The target was a Rieske domain-containing protein from Branchiostoma, possibly a single domain of it: MAAENSRRSGVSEEWRCVGPVEQLRKQKCRRLYAEAGRSQDVALFYVGEKFYALEASCAHAEGPLDQGDIEELNGCYTVVCPLHFYEFNISTGKSESGLRQQTYEVKQEDGNVYVKFGCELHLRRPERK

The starting design was a minibinder of 63 residues: GPEIERLVAIYRRRIRRYLAEDDFYNAREAIKEVKRYGASSEAIREFRREFRRALAEYERRNQ

This is the structural model for those sequences.
């Protein structure tokens, strides 16, 4: 059973190990580098004692959400894109502007963090050229 | 304090002028700058909302 439309859902998505919980919870946000290319990079958040994952490129103009300010209001965590200040709910990807940022499933198992994703995700920028 | 409030008032006028001129580069840099100087989170959120409203209007005009 395969998606016939060029959507990214379902096909080749697996739980990709990103690293140890103890290491990853030390930063509120970091960039995960996708093996499929920079456009697929993920922003991994650790807020409210939980991990969340969003597409790193802002839905508006591809600003780097992993460099955005994180704000908390009424128990809700948002990230503010540094280019044009659009805000996205970190757990849902929703924005008051009507924009929606892609989210990814995250889990912890045996002391490691996993993201359900279509390719390997790395903590370091992959070597190119 | 009163020093930071005066600074914020100066930046508010400056940011609004940039936005009225569709100068989004300088408006963004001014918001980041006044945040570094210690403007309150509430003031920064207000500036960001003003920025977004102006940008959305600009984009509608230029579709």
């Amino acid at each position: 059973m395969a998606a016939e439309n060029s959507r990214r859902s379902g096909v080749s998505e697996e739980w990709r190990c990103v690293g140890p919980v103890e290491q990853l919870r030390k930063q509120k946000c970091r960039r995960l580098y996708a093996e499929a290319g920079r456009s697929q990079d993920v922003a991994l958040f650790y807020v409210g004692e939980k991990f969340y994952a969003l597409e790193a490129s802002c839905a508006h103009a591809e600003g780097p959400l992993d460099q955005g300010d994180i704000e908390e209001l009424n128990g809700c965590y948002t990230v503010v894109c540094p280019l044009h200040f659009y805000e996205f709910n970190i757990s849902t990807g929703k924005s008051e502007s009507g924009l929606r940022q892609q989210t990814y499933e995250v889990k912890q198992e045996d002391g490691n963090v996993y993201v359900k994703f279509g390719c390997e995700l790395h903590l370091r920028r992959p070597e190119r050229k | 304090g009163p020093e930071i409030e005066r600074l914020v008032a100066i930046y508010r006028r400056r940011i609004r002028r940039y936005l009225a001129e569709d100068d989004f580069y300088n408006a963004r840099e001014a918001i980041k700058e006044v945040k570094r100087y210690g403007a309150s989170s509430e003031a920064i959120r207000e500036f960001r909302r003003e920025f977004r409203r102006a940008l959305a209007e600009y984009e509608r005009r230029n579709q």

The site combined strand residues of the target (Asp69, Glu71, Val80, Phe85, Tyr86 and Glu87) with loop residues (His60, Pro82, Leu83 and His84). It thus offered acidic side chains alongside aromatic and aliphatic surface, and the binder faced it with its second and third helices. Nothing was measured: all structures and effects on binding were computed. The starting design served as the running best until a variant surpassed it.

## Trial 1: positions 31 and 37

Changing Ile31 to Val and Tyr37 to Ile, both in the binder's second helix, gave a design predicted to bind more tightly. Valine, a methylene group smaller than isoleucine, still rested against the target's Phe85, and position 37 had no stable contact before or after. Nearby, the binder's Lys32 gained packing against Phe85, while its Lys35 lost a salt bridge to the target's Asp69. A smaller residue at 31 may have let the helix settle differently around the ring, but neither substitution was tested alone. Both were carried forward.

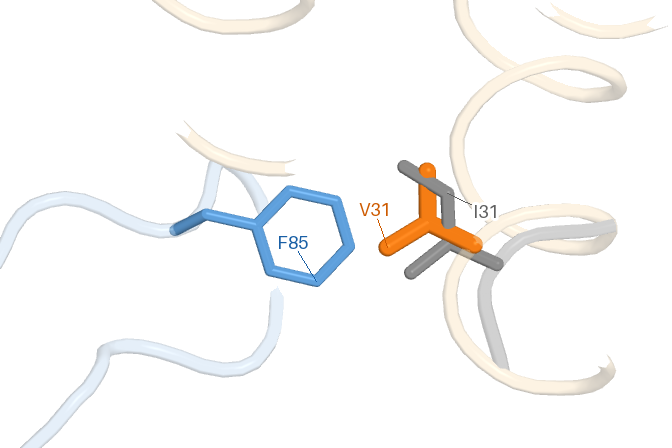
Ile31 to Val beside the target's Phe85, with the old side chain in gray, the new one in orange and the target in blue. Throughout, dashed lines are the polar contacts of just the one model drawn; the text follows the consensus of the predictions, so the two can differ.

## Trial 2: position 52

With Arg52 changed to Ile in the third helix, the binder came out behind in the prediction. The arginine had lain against the target's Phe85 and Tyr86, hydrogen-bonded to the Phe85 backbone and formed a salt bridge with Glu87. Isoleucine preserved the packing but had no polar group for the rest. Covering the aromatic rings was apparently only part of what this position contributed, and Arg52 stayed.

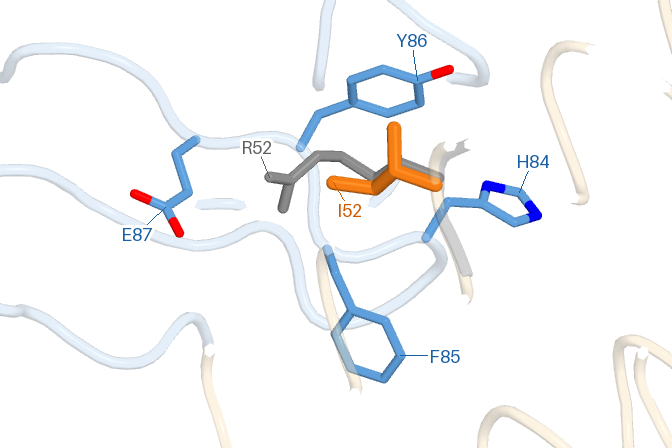
Arg52 to Ile, with the target's His84, Phe85, Tyr86 and Glu87.

## Trial 3: position 32

The substitution of Lys32 to His, in the second helix, came out ahead in the prediction. Like the lysine, histidine hydrogen-bonded to the backbone of the target's Pro82 and packed against Pro82 and Phe85. The binder's Lys35 also regained its salt bridge with Asp69. A compact ring may have made the same contacts with less flexibility to give up, though the restored ion pair could also have contributed. His32 joined the running best.

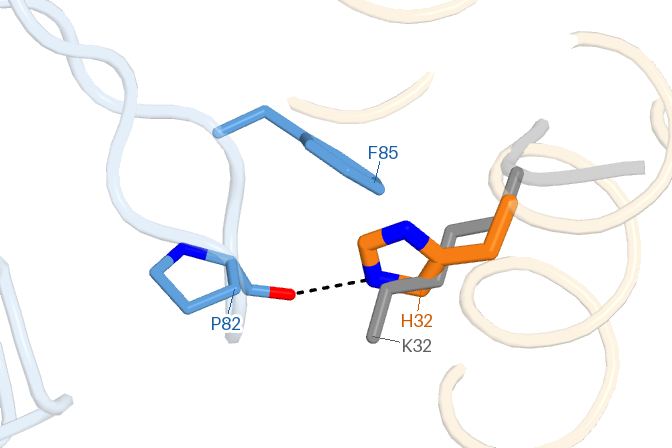
Lys32 to His, next to the target's Pro82 and Phe85.

## Trial 4: position 59

Changing Glu59 to Tyr, late in the third helix, was predicted to make binding much weaker. Both side chains hydrogen-bonded to the target's His60, and the variant even added packing of the binder's Arg48 on Asp69 and of its Leu55 on Tyr86. The contacts therefore did not explain the result. Possibly a bulky, neutral phenol suited the histidine less well than a carboxylate did. Glu59 was retained.

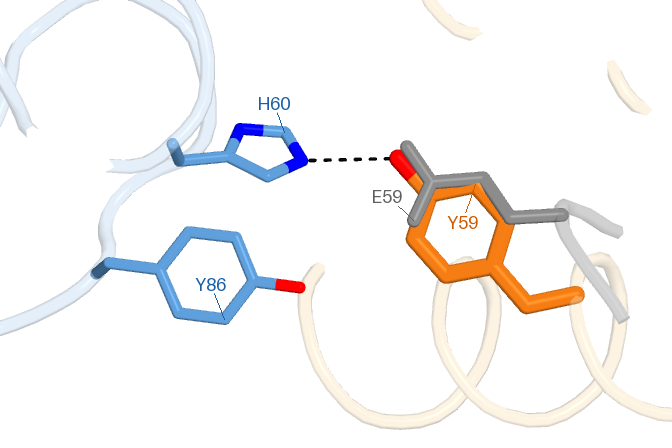
Glu59 to Tyr, with the target's His60 and Tyr86.

## Trial 5: positions 55 and 59

A variant combining Leu55 to Ala with Glu59 to Asn fell far behind in the prediction. In the running best, these third-helix residues had met the target's histidines, Leu55 packing on His84 and Glu59 hydrogen-bonding to His60. The variant could not be placed on the target with confidence, so no new contacts could be read from it. Shortening both side chains plausibly left this end of the helix unsupported, but their separate shares were unknown. Neither was kept.

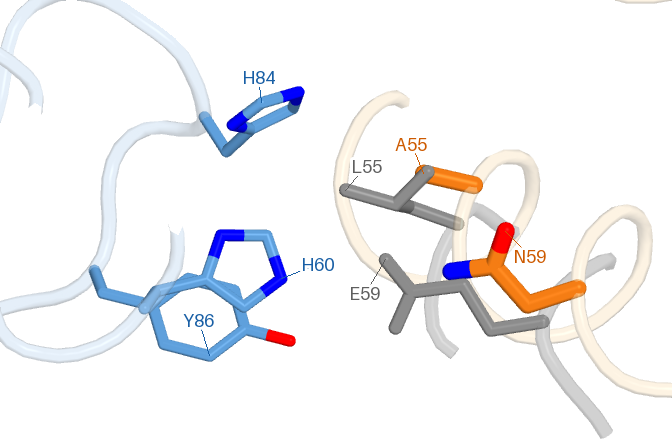
Leu55 to Ala and Glu59 to Asn, with the target's His60, His84 and Tyr86.

## Trial 6: position 45

After Arg45 was changed to Val, the binder was predicted to bind more weakly. From early in the third helix, the arginine had formed a salt bridge with the target's Glu71 and brushed against Leu73. Valine made no lasting contact, presumably lacking both the reach and the charge to engage this acidic edge of the site. The running best kept its arginine.

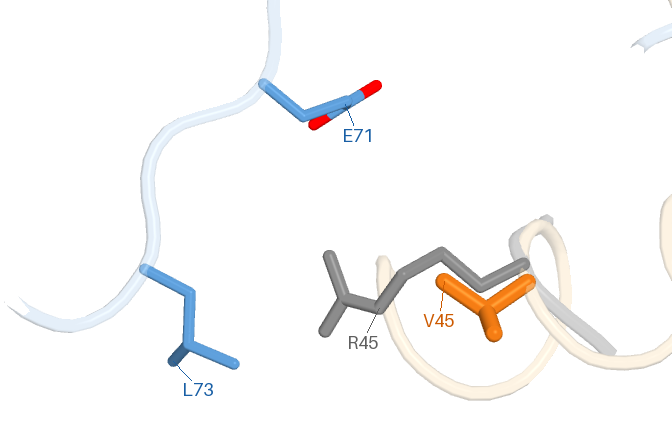
Arg45 to Val, near the target's Glu71 and Leu73.

## Trial 7: positions 51 and 55

Phe51 to His, paired with Leu55 to Ala, was predicted to bind far more weakly. Histidine still lay against the target's His84 and Phe85, as the phenylalanine had, but alanine lost the leucine's contact with His84. The binder's Glu59 gained some packing on His60. A more polar ring and a shorter neighbor probably thinned the nonpolar face of the third helix. Ala55 had now appeared in two large setbacks, though never alone, and this pair was discarded too.

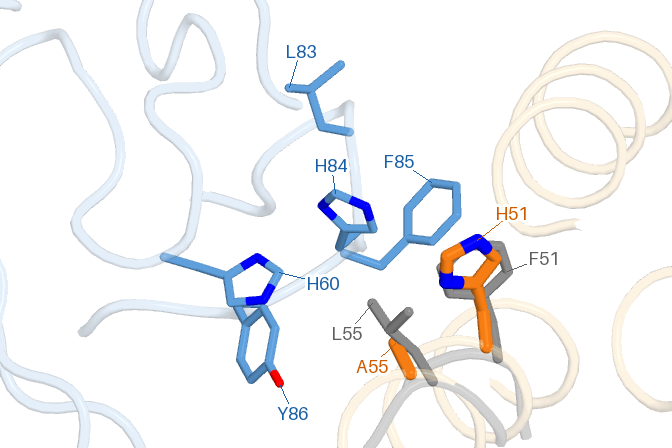
Phe51 to His and Leu55 to Ala, with the target's His60, Leu83, His84, Phe85 and Tyr86.

## Trial 8: positions 9 and 13

In the first helix, Ala9 to Pro and Arg13 to Thr together came out ahead in the prediction. Neither position touched the target consistently, before or after. At the interface, the binder's Arg28 recovered a hydrogen bond to the Leu83 backbone that had been present in the starting design. Proline usually disrupts a helix, so a change in the binder's shape might have been passed on to the binding face, but the contacts gave no direct explanation. Both substitutions entered the running best.

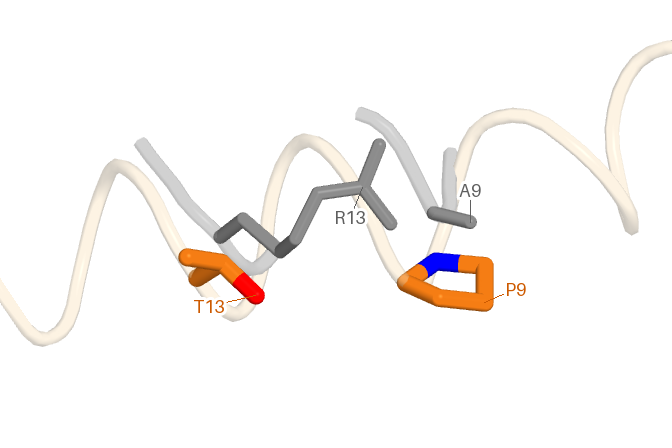
Ala9 to Pro and Arg13 to Thr, with no target residue close enough to be drawn.

## Trial 9: positions 3 and 42

Changing Glu3 to Phe and Glu42 to Ala left predicted binding about the same. These positions, in the first and third helices, made no stable contact in either design. Removing their negative charges brought no evident benefit despite the acidic site, and the pair was not adopted.

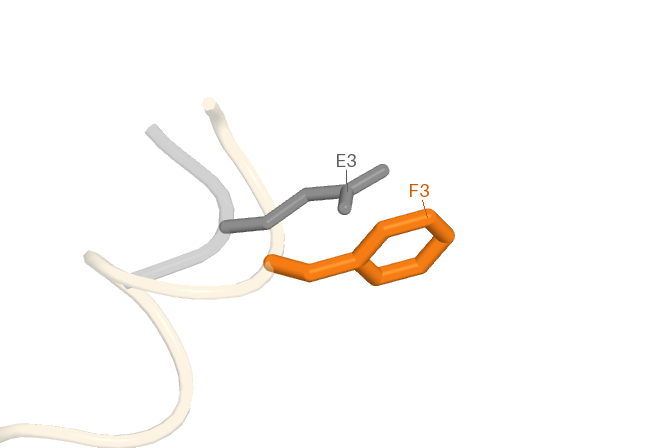
Glu3 to Phe, with no target residue near enough to be shown.

## Trial 10: positions 14 and 57

The variant with Arg14 to Leu and Glu57 to Asp came out level with the running best in the prediction. Position 14 in the first helix and position 57 in the third stayed clear of the target. Although 57 lay between the contacting residues 55 and 59, the turn of a helix would point it the other way. The running best stood.

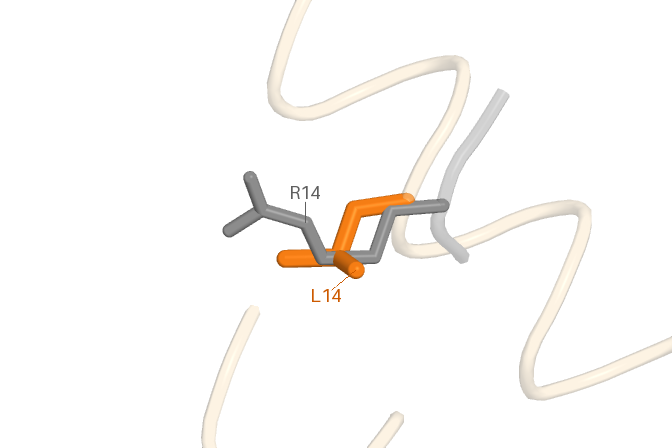
Arg14 to Leu, too far from the target for any of its residues to be drawn.

## Trial 11: position 28

Weaker binding was predicted for Arg28 to Ile, in the second helix. The arginine had packed against the target's Leu83 and Phe85 while hydrogen-bonding to the Leu83 backbone. Isoleucine held on to Phe85 alone. As at position 52, a branched hydrocarbon seemed unable to replace a long side chain that combined a nonpolar stem with a hydrogen-bonding tip. Arg28 remained.

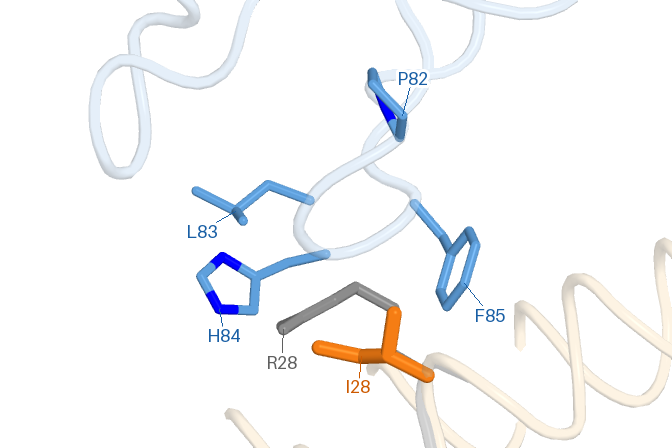
Arg28 to Ile, with the target's Pro82, Leu83, His84 and Phe85.

## Trial 12: positions 3 and 4

Glu3 to Phe, this time with Ile4 to Ala, made no appreciable difference to predicted binding. Both positions lay at the start of the first helix, and neither the old nor the new residues engaged the target, which fitted the neutral result. Neither substitution was carried forward.

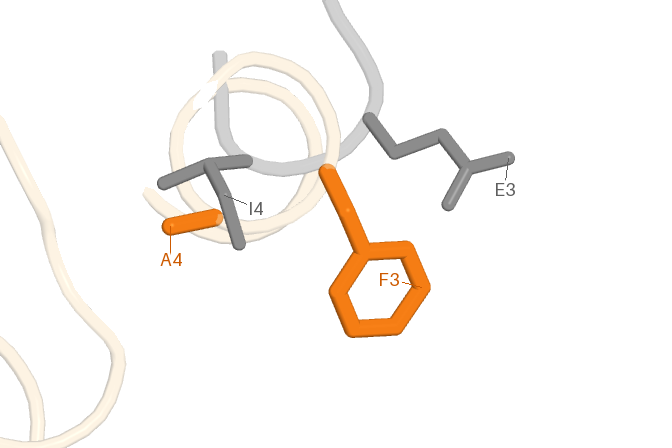
Glu3 to Phe and Ile4 to Ala, with no target residue within drawing range.

## Trial 13: positions 45 and 48

With Arg45 changed to Glu and Arg48 to Pro, the design came out far behind in the prediction. Arg45 had paired with the target's Glu71, while Arg48 had formed salt bridges with Asp69 and Glu71 and lain against Val80 and Phe85. No reliable bound arrangement emerged for the variant. Glutamate would be expected to repel the acidic patch, and proline both removed a charge and risked bending the third helix. Either could have done the damage, and both arginines were retained.

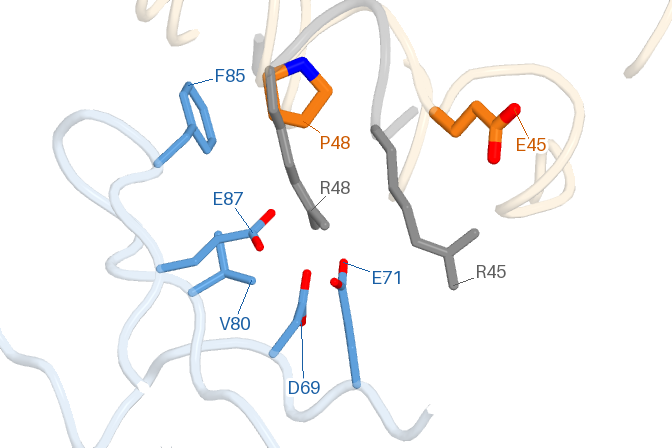
Arg48 to Pro and Arg45 to Glu, with the target's Asp69, Glu71, Val80, Phe85 and Glu87.

## Trial 14: positions 28 and 32

Substituting both Arg28 to Val and His32 to Val gave a design predicted to bind much more weakly. Val28 kept contact with the target's Phe85 but lost Leu83, and Val32 no longer held either Pro82 or Phe85. The second helix thereby gave up its hydrogen bonds to the loop backbone, and new packing of the binder's Arg52 on Glu87 did not compensate. The setback exceeded that of Ile28 alone, suggesting that position 32 mattered too, although valine at 28 was not tested separately. The variant was set aside.

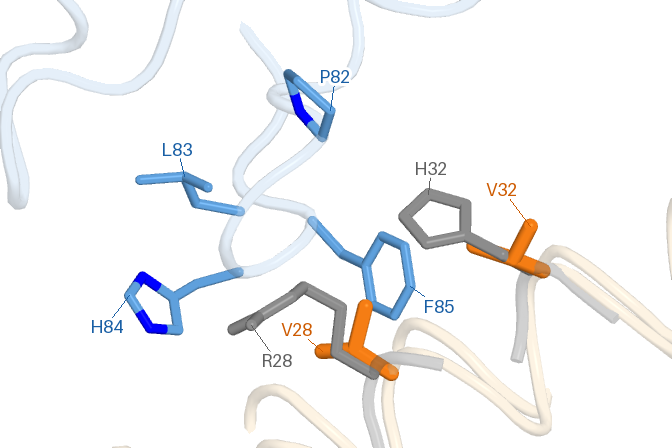
Arg28 to Val and His32 to Val, with the target's Pro82, Leu83, His84 and Phe85.

## Trial 15: positions 35 and 52

Lys35 to Arg, combined with Arg52 to Lys, came out behind in the prediction. Arg35 kept the packing and salt bridge with the target's Asp69, and Lys52 reproduced the arginine's contacts with Phe85, Tyr86 and Glu87. The visible loss lay elsewhere, in the hydrogen bond from the binder's Arg28 to the Leu83 backbone. Lysine and arginine share a charge but differ in reach and shape, so either exchange may have shifted the fit. Neither was adopted.

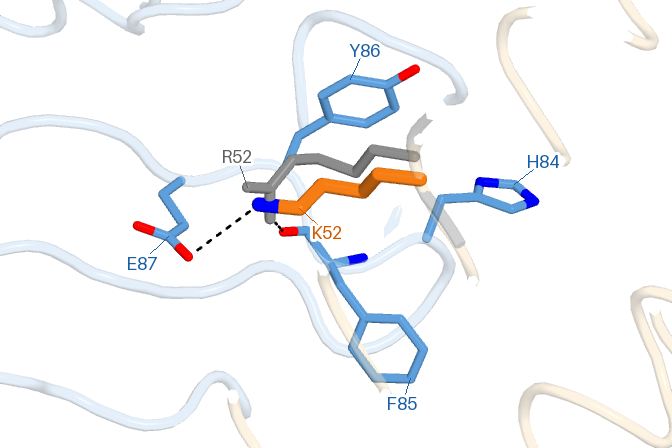
Arg52 to Lys, with the target's His84, Phe85, Tyr86 and Glu87.

## Trial 16: position 59

Trimming Glu59 to Ala was predicted to weaken binding. The hydrogen bond to the target's His60 disappeared, and alanine made no contact in its place. Since tyrosine had kept such a bond yet fared much worse, the size and charge of glutamate probably mattered along with the bond itself. Glu59 stayed.

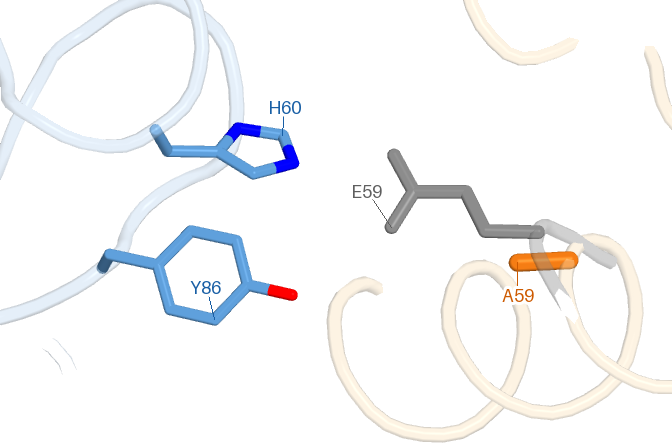
Glu59 to Ala, with the target's His60 and Tyr86.

## The resulting design

The best design overall was the one from trial 8: GPEIERLVPIYRTRIRRYLAEDDFYNAREAVHEVKRIGASSEAIREFRREFRRALAEYERRNQ

It carried Ala9 to Pro, Arg13 to Thr, Ile31 to Val, Lys32 to His and Tyr37 to Ile. It came out far ahead of the starting design in the prediction, with a confidently modelled interface.

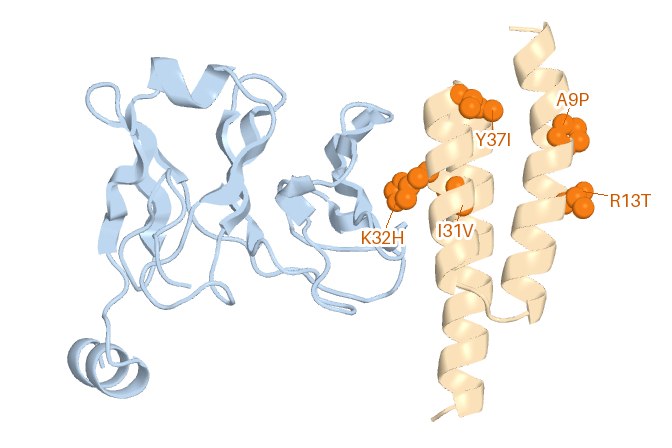
The whole final complex, with the target in pale blue, the binder in pale orange and the side chains that differ from the start as orange spheres.

## What the target wanted from a binder

The predictions favored a binder that enclosed the target's Phe85 and made polar contacts around it. On the second helix, this meant a small nonpolar Val31 against the ring, with Arg28 and His32 both packing and hydrogen-bonding to the backbone of Leu83 and Pro82, respectively. The target's acidic Asp69, Glu71 and Glu87 called for long, positively charged partners, supplied by Lys35, Arg45, Arg48 and Arg52. Farther along the third helix, the favored designs kept nonpolar bulk at Phe51 and Leu55 against the target's His84, and a glutamate at 59 facing its His60.

The predictions disfavored replacing the contacting arginines with branched hydrocarbons, or Glu59 with tyrosine or alanine. Combinations that shortened Leu55, or that put an acid and a proline opposite the acidic patch, fared especially poorly, and even a paired exchange of lysine and arginine carried a cost. Substitutions away from the interface were mostly neutral, and the gain from Pro9 with Thr13 was too indirect to support a general rule.